Notebook: nanobody variants against a bacterial holo-[acyl-carrier-protein] synthase

The target was holo-[acyl-carrier-protein] synthase from bacteria, the enzyme that attaches the phosphopantetheine arm to acyl carrier protein. The sequence used may be one domain of it.

Target sequence: MRVGCDIIAISRIEKIHSRHGKNFLDKFLNPKEQILIKNPATLAGLWAAKEAASKALGVGICELCSFFDIEISKDEKNAPKLKYSQKITKDFNITQTSLSISHDNGFAIAIVAVV

The binder was a nanobody of 124 residues, numbered sequentially along the chain rather than by an antibody scheme.

Starting binder sequence: QVQLVESGGGLVQAGGSLKVSCAASGRIDSSYFLAWFRQAPGKEREFVSGIDYDGSARYADSVKGRFTISRDNTKNTVSLQMDSLKPEDTAVYYCAAVKDPGTAYYLYHIYDYWGQGTQVTVSS

A model of the two together, with the target as the first chain:
């Protein structure tokens, strides 16, 4: 089992988004993921989730796992779901993923477990 | 408050070498990742190379094998040795700093501090 975790100040992500707008969003979220943004907290949660997902692989994100190798969605019960690209899934022998996102006191935290 | 000052830019013929340096001053500590970005006319600023306090370096694919980043934590300087230069390397080179960039070290959007830039021109 592999686990990744990330915590980020919501204000840090909000500041970057305010400064750079859609240009920033386009660097780490596909259009379907951008629809999930409801407020600064959800945006920070998406960031934390992708960072946590890359850390769960233990290899650093830039060469083996890009932000676009990680897709976040919601299920029927509005719970967050995470899927790795087919390439990553095969390369790391991934059979199951789990994602949890929480917010409190101006921070977003995400935890990703991979089997 | 971090201040960054680049130096060492200039004109060089294709195939040549050039070294650019960046002096960092102010409240800089071991949590800072130092990076070089470059910007050609009409293009977005792009990541070239970066290095954290422990000396772990990263390179854009376009410069791997040609460029070498180094960091002197005693002098708070970061240097970029650029070998086998091509006309495509012509740009303003910027030194930048950010705390704890995580996996997003290549995104200029997250960097808090920037130098004024130094021009590197590679003639054919």
């Amino acid at each position: 089992m592999r686990v990744g975790c990330d915590i980020i100040a919501i204000s840090r992500i909000e500041k970057i988004h305010s400064r750079h707008g859609k240009n920033f969003l386009d660097k780490f979220l596909n259009p379907k993921e951008q629809i999930l943004i409801k407020n600064p907290a959800t945006l920070a949660g998406l960031w934390a989730a992708k960072e946590a997902a890359s850390k769960a692989l233990g290899v650093g994100i830039c060469e083996l796992c890009s932000f676009f190798d990680i897709e976040i969605s919601k299920d029927e019960k509005n719970a967050p779901k995470l899927k790795y690209s087919q390439k990553i899934t095969k390369d790391f022998n991934i059979t199951q993923t789990s994602l949890s996102i929480s917010h409190d006191n101006g921070f977003a935290i995400a935890i990703v477990a991979v089997v | 408050q971090v201040q960054l000052v680049e130096s060492g830019g200039g004109l060089v013929q294709a195939g040549g070498s050039l070294k650019v340096s960046c002096a960092a001053s102010g409240r800089i500590d071991s949590s800072y990742f130092l990076a070089w970005f470059r910007q050609a006319p009409g293009k977005e600023r792009e990541f070239v190379s970066g290095i954290d306090y422990d000396g772990s370096a990263r390179y854009a694919d376009s410069v791997k094998g040609r460029f070498t980043i180094s960091r002197d934590n005693t002098k708070n300087t970061v240097s970029l040795q650029m070998d086998s230069l091509k006309p495509e390397d012509t740009a303003v080179y910027y030194c930048a700093a950010v705390k704890d960039p995580g996996t997003a070290y290549y995104l200029y959007h997250i960097y808090d501090y920037w130098g004024q830039g130094t021009q590197v021109t590679v003639s054919s």

Every structure, contact and outcome below was computed, not measured, and whether any of these designs really binds is unknown.

The site was mostly helical. Target residues R12, I13, K15, I16, R19, H20, N23, F24 and K27 lined one part of it, and W47, E51, S54, K55 and F67 another, with I8 and the loop G60 to E63 at the edges. It offered greasy patches (I16, F24, W47, F67) among basic residues and two acids, E51 and E63. The binder met it mainly through CDR3. Its L107 lay against the target's K27 and W47, Y108 and H109 sat around H20 and N23, I110 touched I16, and T103 hydrogen-bonded to E51. From the framework, binder E44 paired with the target's K27 and N23. Each variant was compared with the parent sequence, meaning the best design so far.

The first variant carried Y105F and L107I. The model suggested that these edits left affinity for the target lower than before, so the parent sequence stayed. Binder residue 105 had no steady contact with either side chain. At 107, leucine had rested on the target's K27 and W47, while isoleucine touched W47 and F67 and lost K27. Both are greasy and equal in size, so the difference in shape may have mattered, though the paired edit leaves that open.

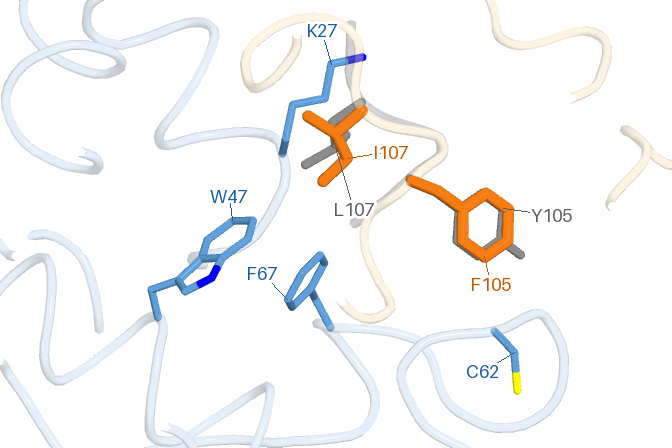
L107I and Y105F in the binder, old side chains gray and new ones orange, near target residues K27, W47, C62 and F67 in blue. Throughout, dashed lines are the polar contacts of just the one model drawn; the text follows the consensus of the predictions, so the two can differ.

The next variant combined L107Y and H109S. Binder with L107Y and H109S: predicted to be a far weaker hit than the parent sequence, which was kept. The parent's H109 had lain against the target's H20, N23, F24 and K27 and hydrogen-bonded to N23. The variant gave no pose clear enough to read new contacts from. Serine is much smaller than histidine and has no ring, so it probably could not cover the same surface.

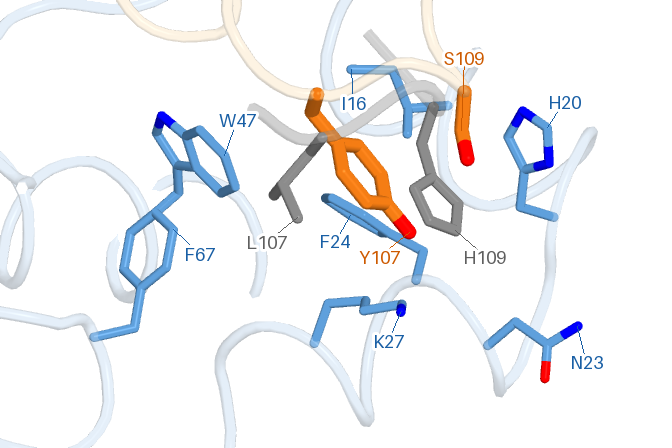
L107Y and H109S in the binder, near target residues H20, N23, F24, K27 and W47.

Then came Y108S with H109N. Y108S and H109N, predicted call: far worse, and the parent sequence stood. Y108 had covered the target's H20 and hydrogen-bonded to N23, beside H109 with its own contacts there. Again the model settled on no reliable pose. Both edits replaced a ring with a small polar group, which likely stripped aromatic surface from the H20 and N23 region.

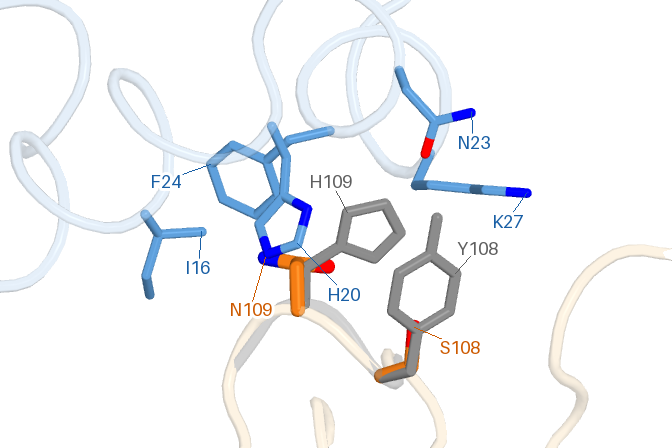
Y108S and H109N, the variant laid onto the earlier design's pose, near target residues I16, H20, N23, F24 and K27.

Y105M and L107Q followed. Y105M and L107Q vs. the parent sequence, predicted binding: a large advantage to the parent, which was retained. Y105 had made no steady contact, whereas L107 had sat on the target's K27 and W47. No trustworthy pose emerged for the variant. Glutamine is polar, and burying it against W47 was probably costly.

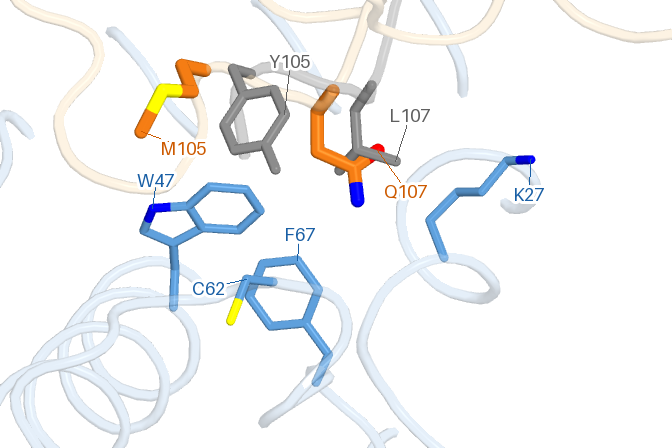
L107Q and Y105M in the binder, near target residues K27, W47, C62 and F67.

The next pair was Y105K and Y111N. Following these edits, the binder was predicted to bind the target far more weakly, and the parent sequence was unchanged. The old contacts do not explain the size of that drop: Y105 had no steady contact and Y111 only grazed the target's R19. The variant's pose was too uncertain to add anything.

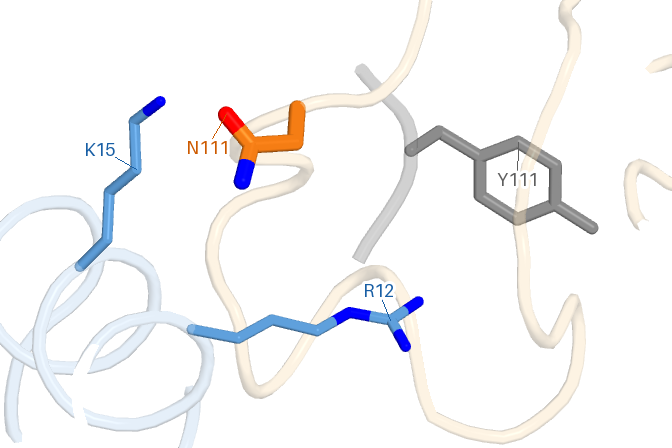
Y111N, the variant laid onto the earlier design's pose, near target residues R12 and K15.

K99R was tried with Y106V. The model suggested that the two edits left affinity for the target higher than before, and both were carried forward. The backbone of residue 99 kept its hydrogen bond to the target's R12. Y106 had lightly touched F67, and V106 had no steady contact. The gains were nearby: T103 reached the target's K55, L107 reached F67 and I110 reached W47. Swapping a bulky tyrosine for a smaller valine may have let the loop settle closer, but the two edits were not separated.

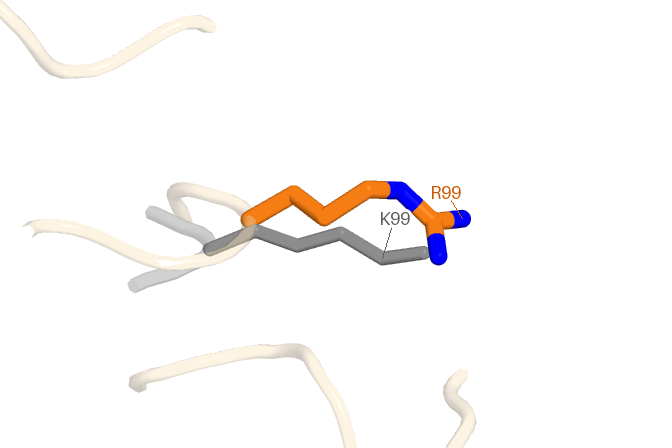
K99R in the binder, with no target residue close enough to be drawn.

On that new parent, R99L was paired with Y108N. Binder with R99L and Y108N: predicted to be a far weaker hit than the parent sequence, so neither edit was kept. The backbone hydrogen bond from residue 99 to the target's R12 disappeared, and N108 held neither H20 nor N23. The framework's E44 also lost its hydrogen bond to N23. Asparagine lacks tyrosine's ring, which plausibly explains the lost contact with H20.

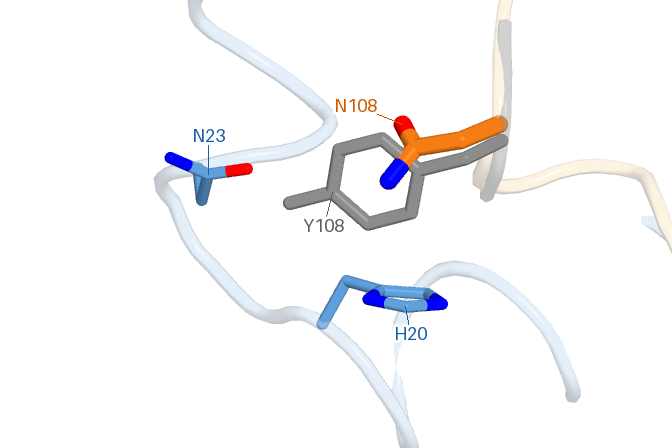
Y108N in the binder, near target residues H20 and N23.

I110R and Y111I were next. I110R and Y111I, predicted call: far worse, with the parent sequence left in place. I110 had rested on the target's I16 and W47, and Y111 had only a slight contact with R19. The variant had no dependable pose. Arginine is charged and ill suited to a greasy pocket, and this stretch of the target already holds several basic residues.

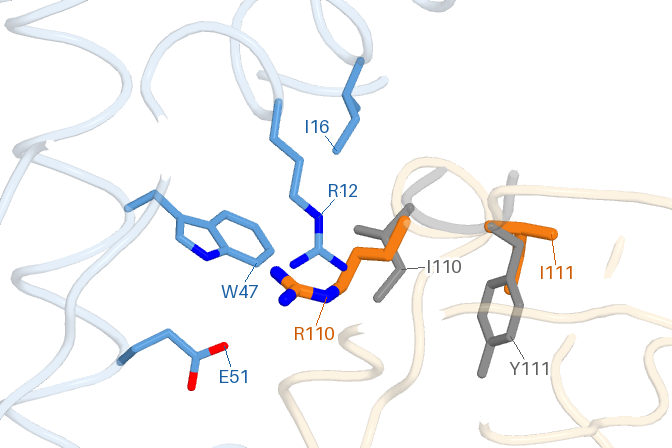
I110R and Y111I, the variant laid onto the earlier design's pose, near target residues R12, I16, W47 and E51.

D100M came with Y108D. D100M and Y108D vs. the parent sequence, predicted binding: a large advantage to the parent, which remained. The backbone of residue 100 still hydrogen-bonded to the target's R12, so that contact did not depend on aspartate. D108, however, lost both H20 and N23, and H109 and E44 lost their hydrogen bonds to N23. Aspartate has no ring to cover H20, a likely part of the loss.

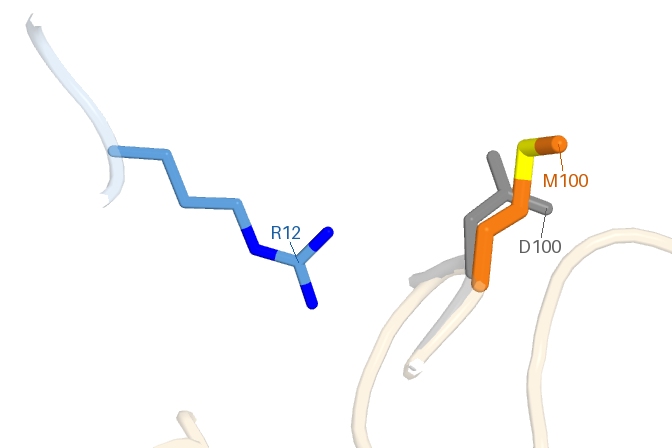
D100M in the binder, near target residue R12.

The following variant held T103V and L107V. Following these edits, the binder was predicted to bind the target far more weakly, and the parent sequence was kept. T103 had used its side chain to hydrogen-bond to the target's E51 and to the backbone of I61. V103 kept the backbone hydrogen bond to E51 but has no hydroxyl, so the side-chain bonds went. V107 kept F67 and lost K27 and W47, consistent with its being shorter than leucine.

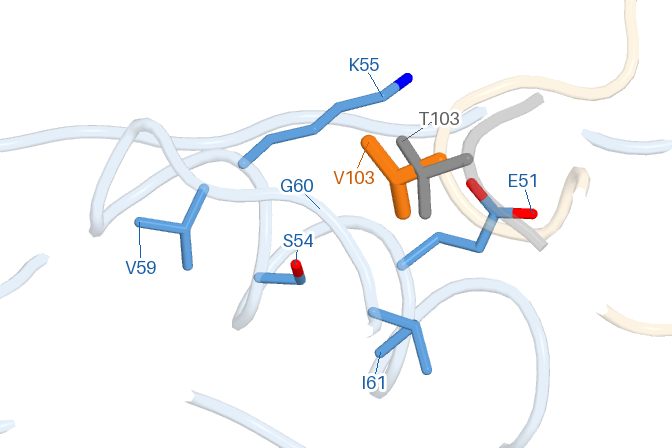
T103V in the binder, near target residues E51, S54, K55, V59, G60 and I61.

P101S was then combined with I110V. The model suggested that these edits left affinity for the target lower than before, and the parent sequence stayed. V110 still rested on the target's I16 and W47, and P101 had made only slight contact with R12 and E51. The visible loss was the backbone hydrogen bond from R99 to R12. The contacts do not show which edit caused it.

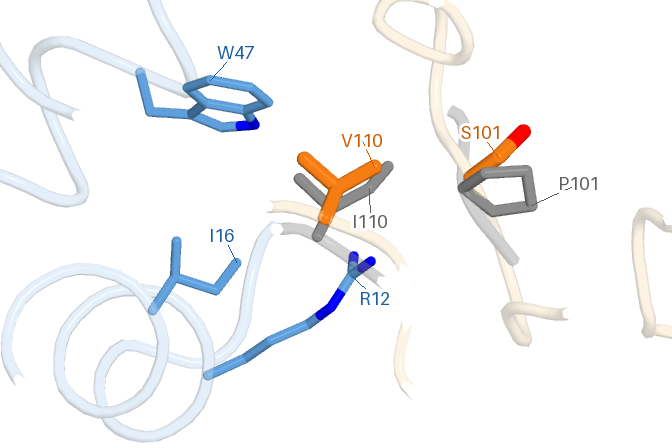
I110V and P101S in the binder, near target residues R12, I16 and W47.

Next were P101R and G102M. Binder with P101R and G102M: predicted to be a stronger hit than the parent sequence, and both edits were carried forward. R101 made no steady contact. M102, where glycine had only brushed E51, now lay against the target's R12 and W47, and neighbouring A104 gained a backbone hydrogen bond to E51 and contact with I61. Methionine's long, greasy side chain probably supplied surface that glycine lacks.

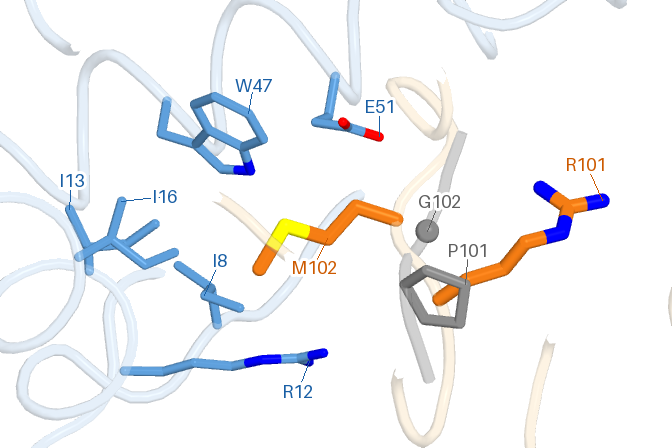
G102M and P101R in the binder, near target residues I8, R12, I13, I16, W47 and E51.

V106R and I110L were tested together. V106R and I110L, predicted call: better, and both joined the parent sequence. V106 had touched nothing steadily; R106 formed a salt bridge with the target's E63, a natural match of opposite charges. L110 kept W47 but gave up I16. Elsewhere, M102 reached the target's I8 and D112 formed a salt bridge with R19. The share owed to each edit is unknown.

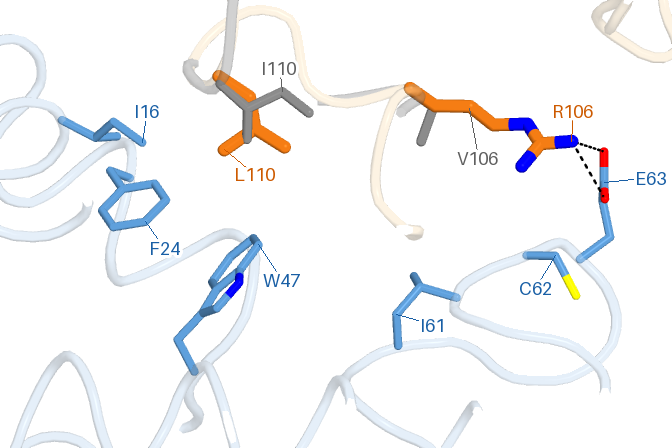
I110L and V106R in the binder, near target residues I16, F24, W47, I61, C62 and E63.

M102S and H109F came next. M102S and H109F vs. the parent sequence, predicted binding: advantage to the parent, which was kept. S102 hydrogen-bonded to the target's E51 but lost the greasy contacts with I8, R12 and W47. F109 covered I16, H20, N23, F24 and K27, yet it could not hydrogen-bond to N23 as histidine had. More ring contact at 109 evidently did not offset the pair's losses.

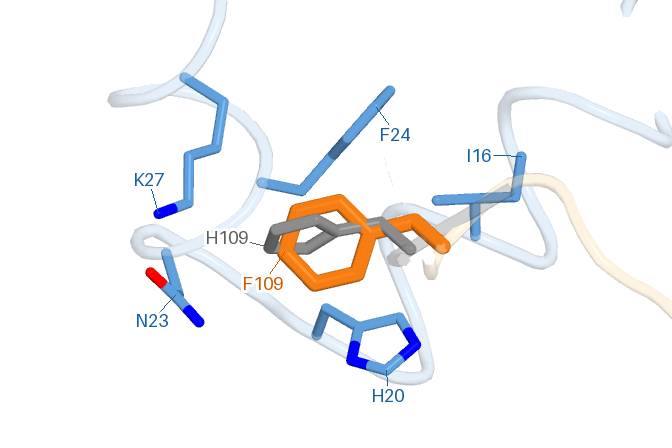
H109F in the binder, near target residues I16, H20, N23, F24 and K27.

R106K was paired with L110W. Following these edits, the binder was predicted to bind the target far more weakly, and the parent sequence stood. K106 kept the positive charge but only skimmed the target's C62 and E63, without the salt bridge. W110 touched F24, K27, W47 and F67, but the whole pose shifted and E44 lost both K27 and N23. Tryptophan's bulk may have forced that shift.

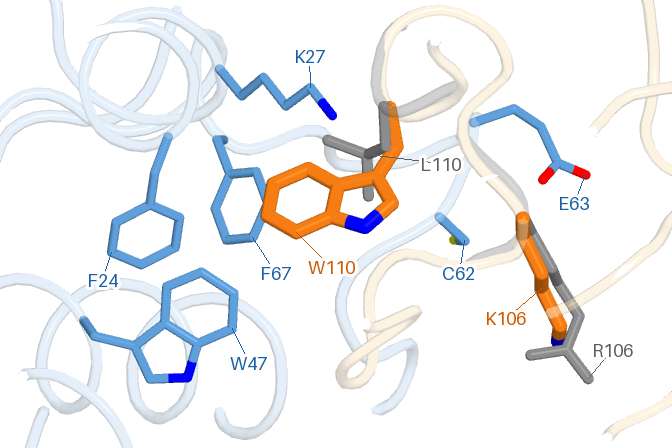
L110W and R106K, the old binder laid onto the new pose, near target residues F24, K27, W47, C62, E63 and F67.

The last variant carried T103Y and L110Q. The model suggested that these edits left affinity for the target far lower than before, so neither was kept. Y103 retained the backbone hydrogen bond to E51 but lost the side-chain bonds to E51 and to the backbone of I61. Q110 still touched W47, and Y108 lost its contact with H20. Tyrosine is much larger than threonine and probably could not fit the same space.

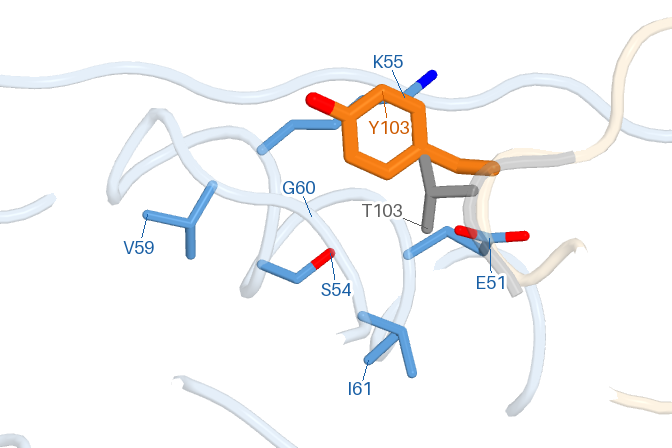
T103Y in the binder, near target residues E51, S54, K55, V59, G60 and I61.

The best design overall was therefore the parent sequence that carried K99R, Y106V then V106R, P101R, G102M and I110L. It was predicted to bind far more strongly than the starting binder, with a confidently modelled interface.

Final binder sequence: QVQLVESGGGLVQAGGSLKVSCAASGRIDSSYFLAWFRQAPGKEREFVSGIDYDGSARYADSVKGRFTISRDNTKNTVSLQMDSLKPEDTAVYYCAAVRDRMTAYRLYHLYDYWGQGTQVTVSS

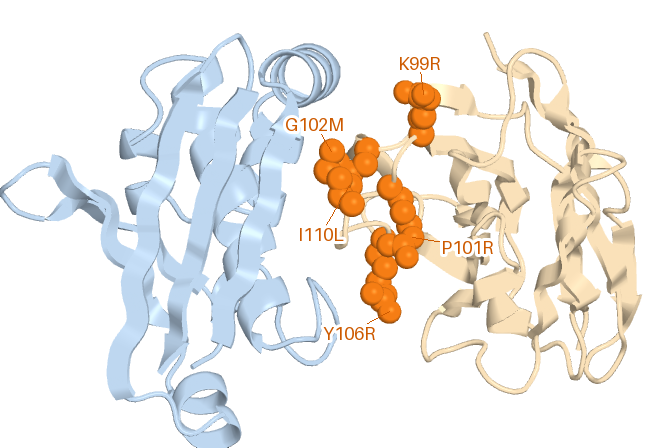
The whole final complex, target pale blue and binder pale orange, with the side chains that differ from the start as orange spheres.

What the predictions favored was a CDR3 that is greasy in the middle, aromatic and polar towards H20 and N23, and charged where the target offers an opposite charge. Every variant changed two positions, so these lessons are leanings rather than proofs. At 107, leucine suited K27, W47 and F67; isoleucine, valine, tyrosine and glutamine all came in losing pairs. At 110, leucine or isoleucine served best against W47, while valine, arginine, tryptophan and glutamine did not help. At 102, a long greasy side chain looked better than glycine or serine. At 103, threonine's small size and hydroxyl suited E51 and I61, and neither valine nor tyrosine replaced it. Y108 and H109 seemed to need both a ring and a hydrogen bond to N23: small polar or acidic replacements at 108, and serine, asparagine or phenylalanine at 109, all fell in weaker variants. At 106, arginine could pair with E63, and lysine was no clear substitute. The backbones of 99 and 100 met R12, so the shape of the loop there probably matters as well as its side chains. E44 with K27, and D112 with K15 and R19, paired acids with the target's bases; neither was edited, but both are sensible to preserve. The main things to avoid are polar or charged groups against W47, bulk that shifts the pose, and the loss of rings beside H20.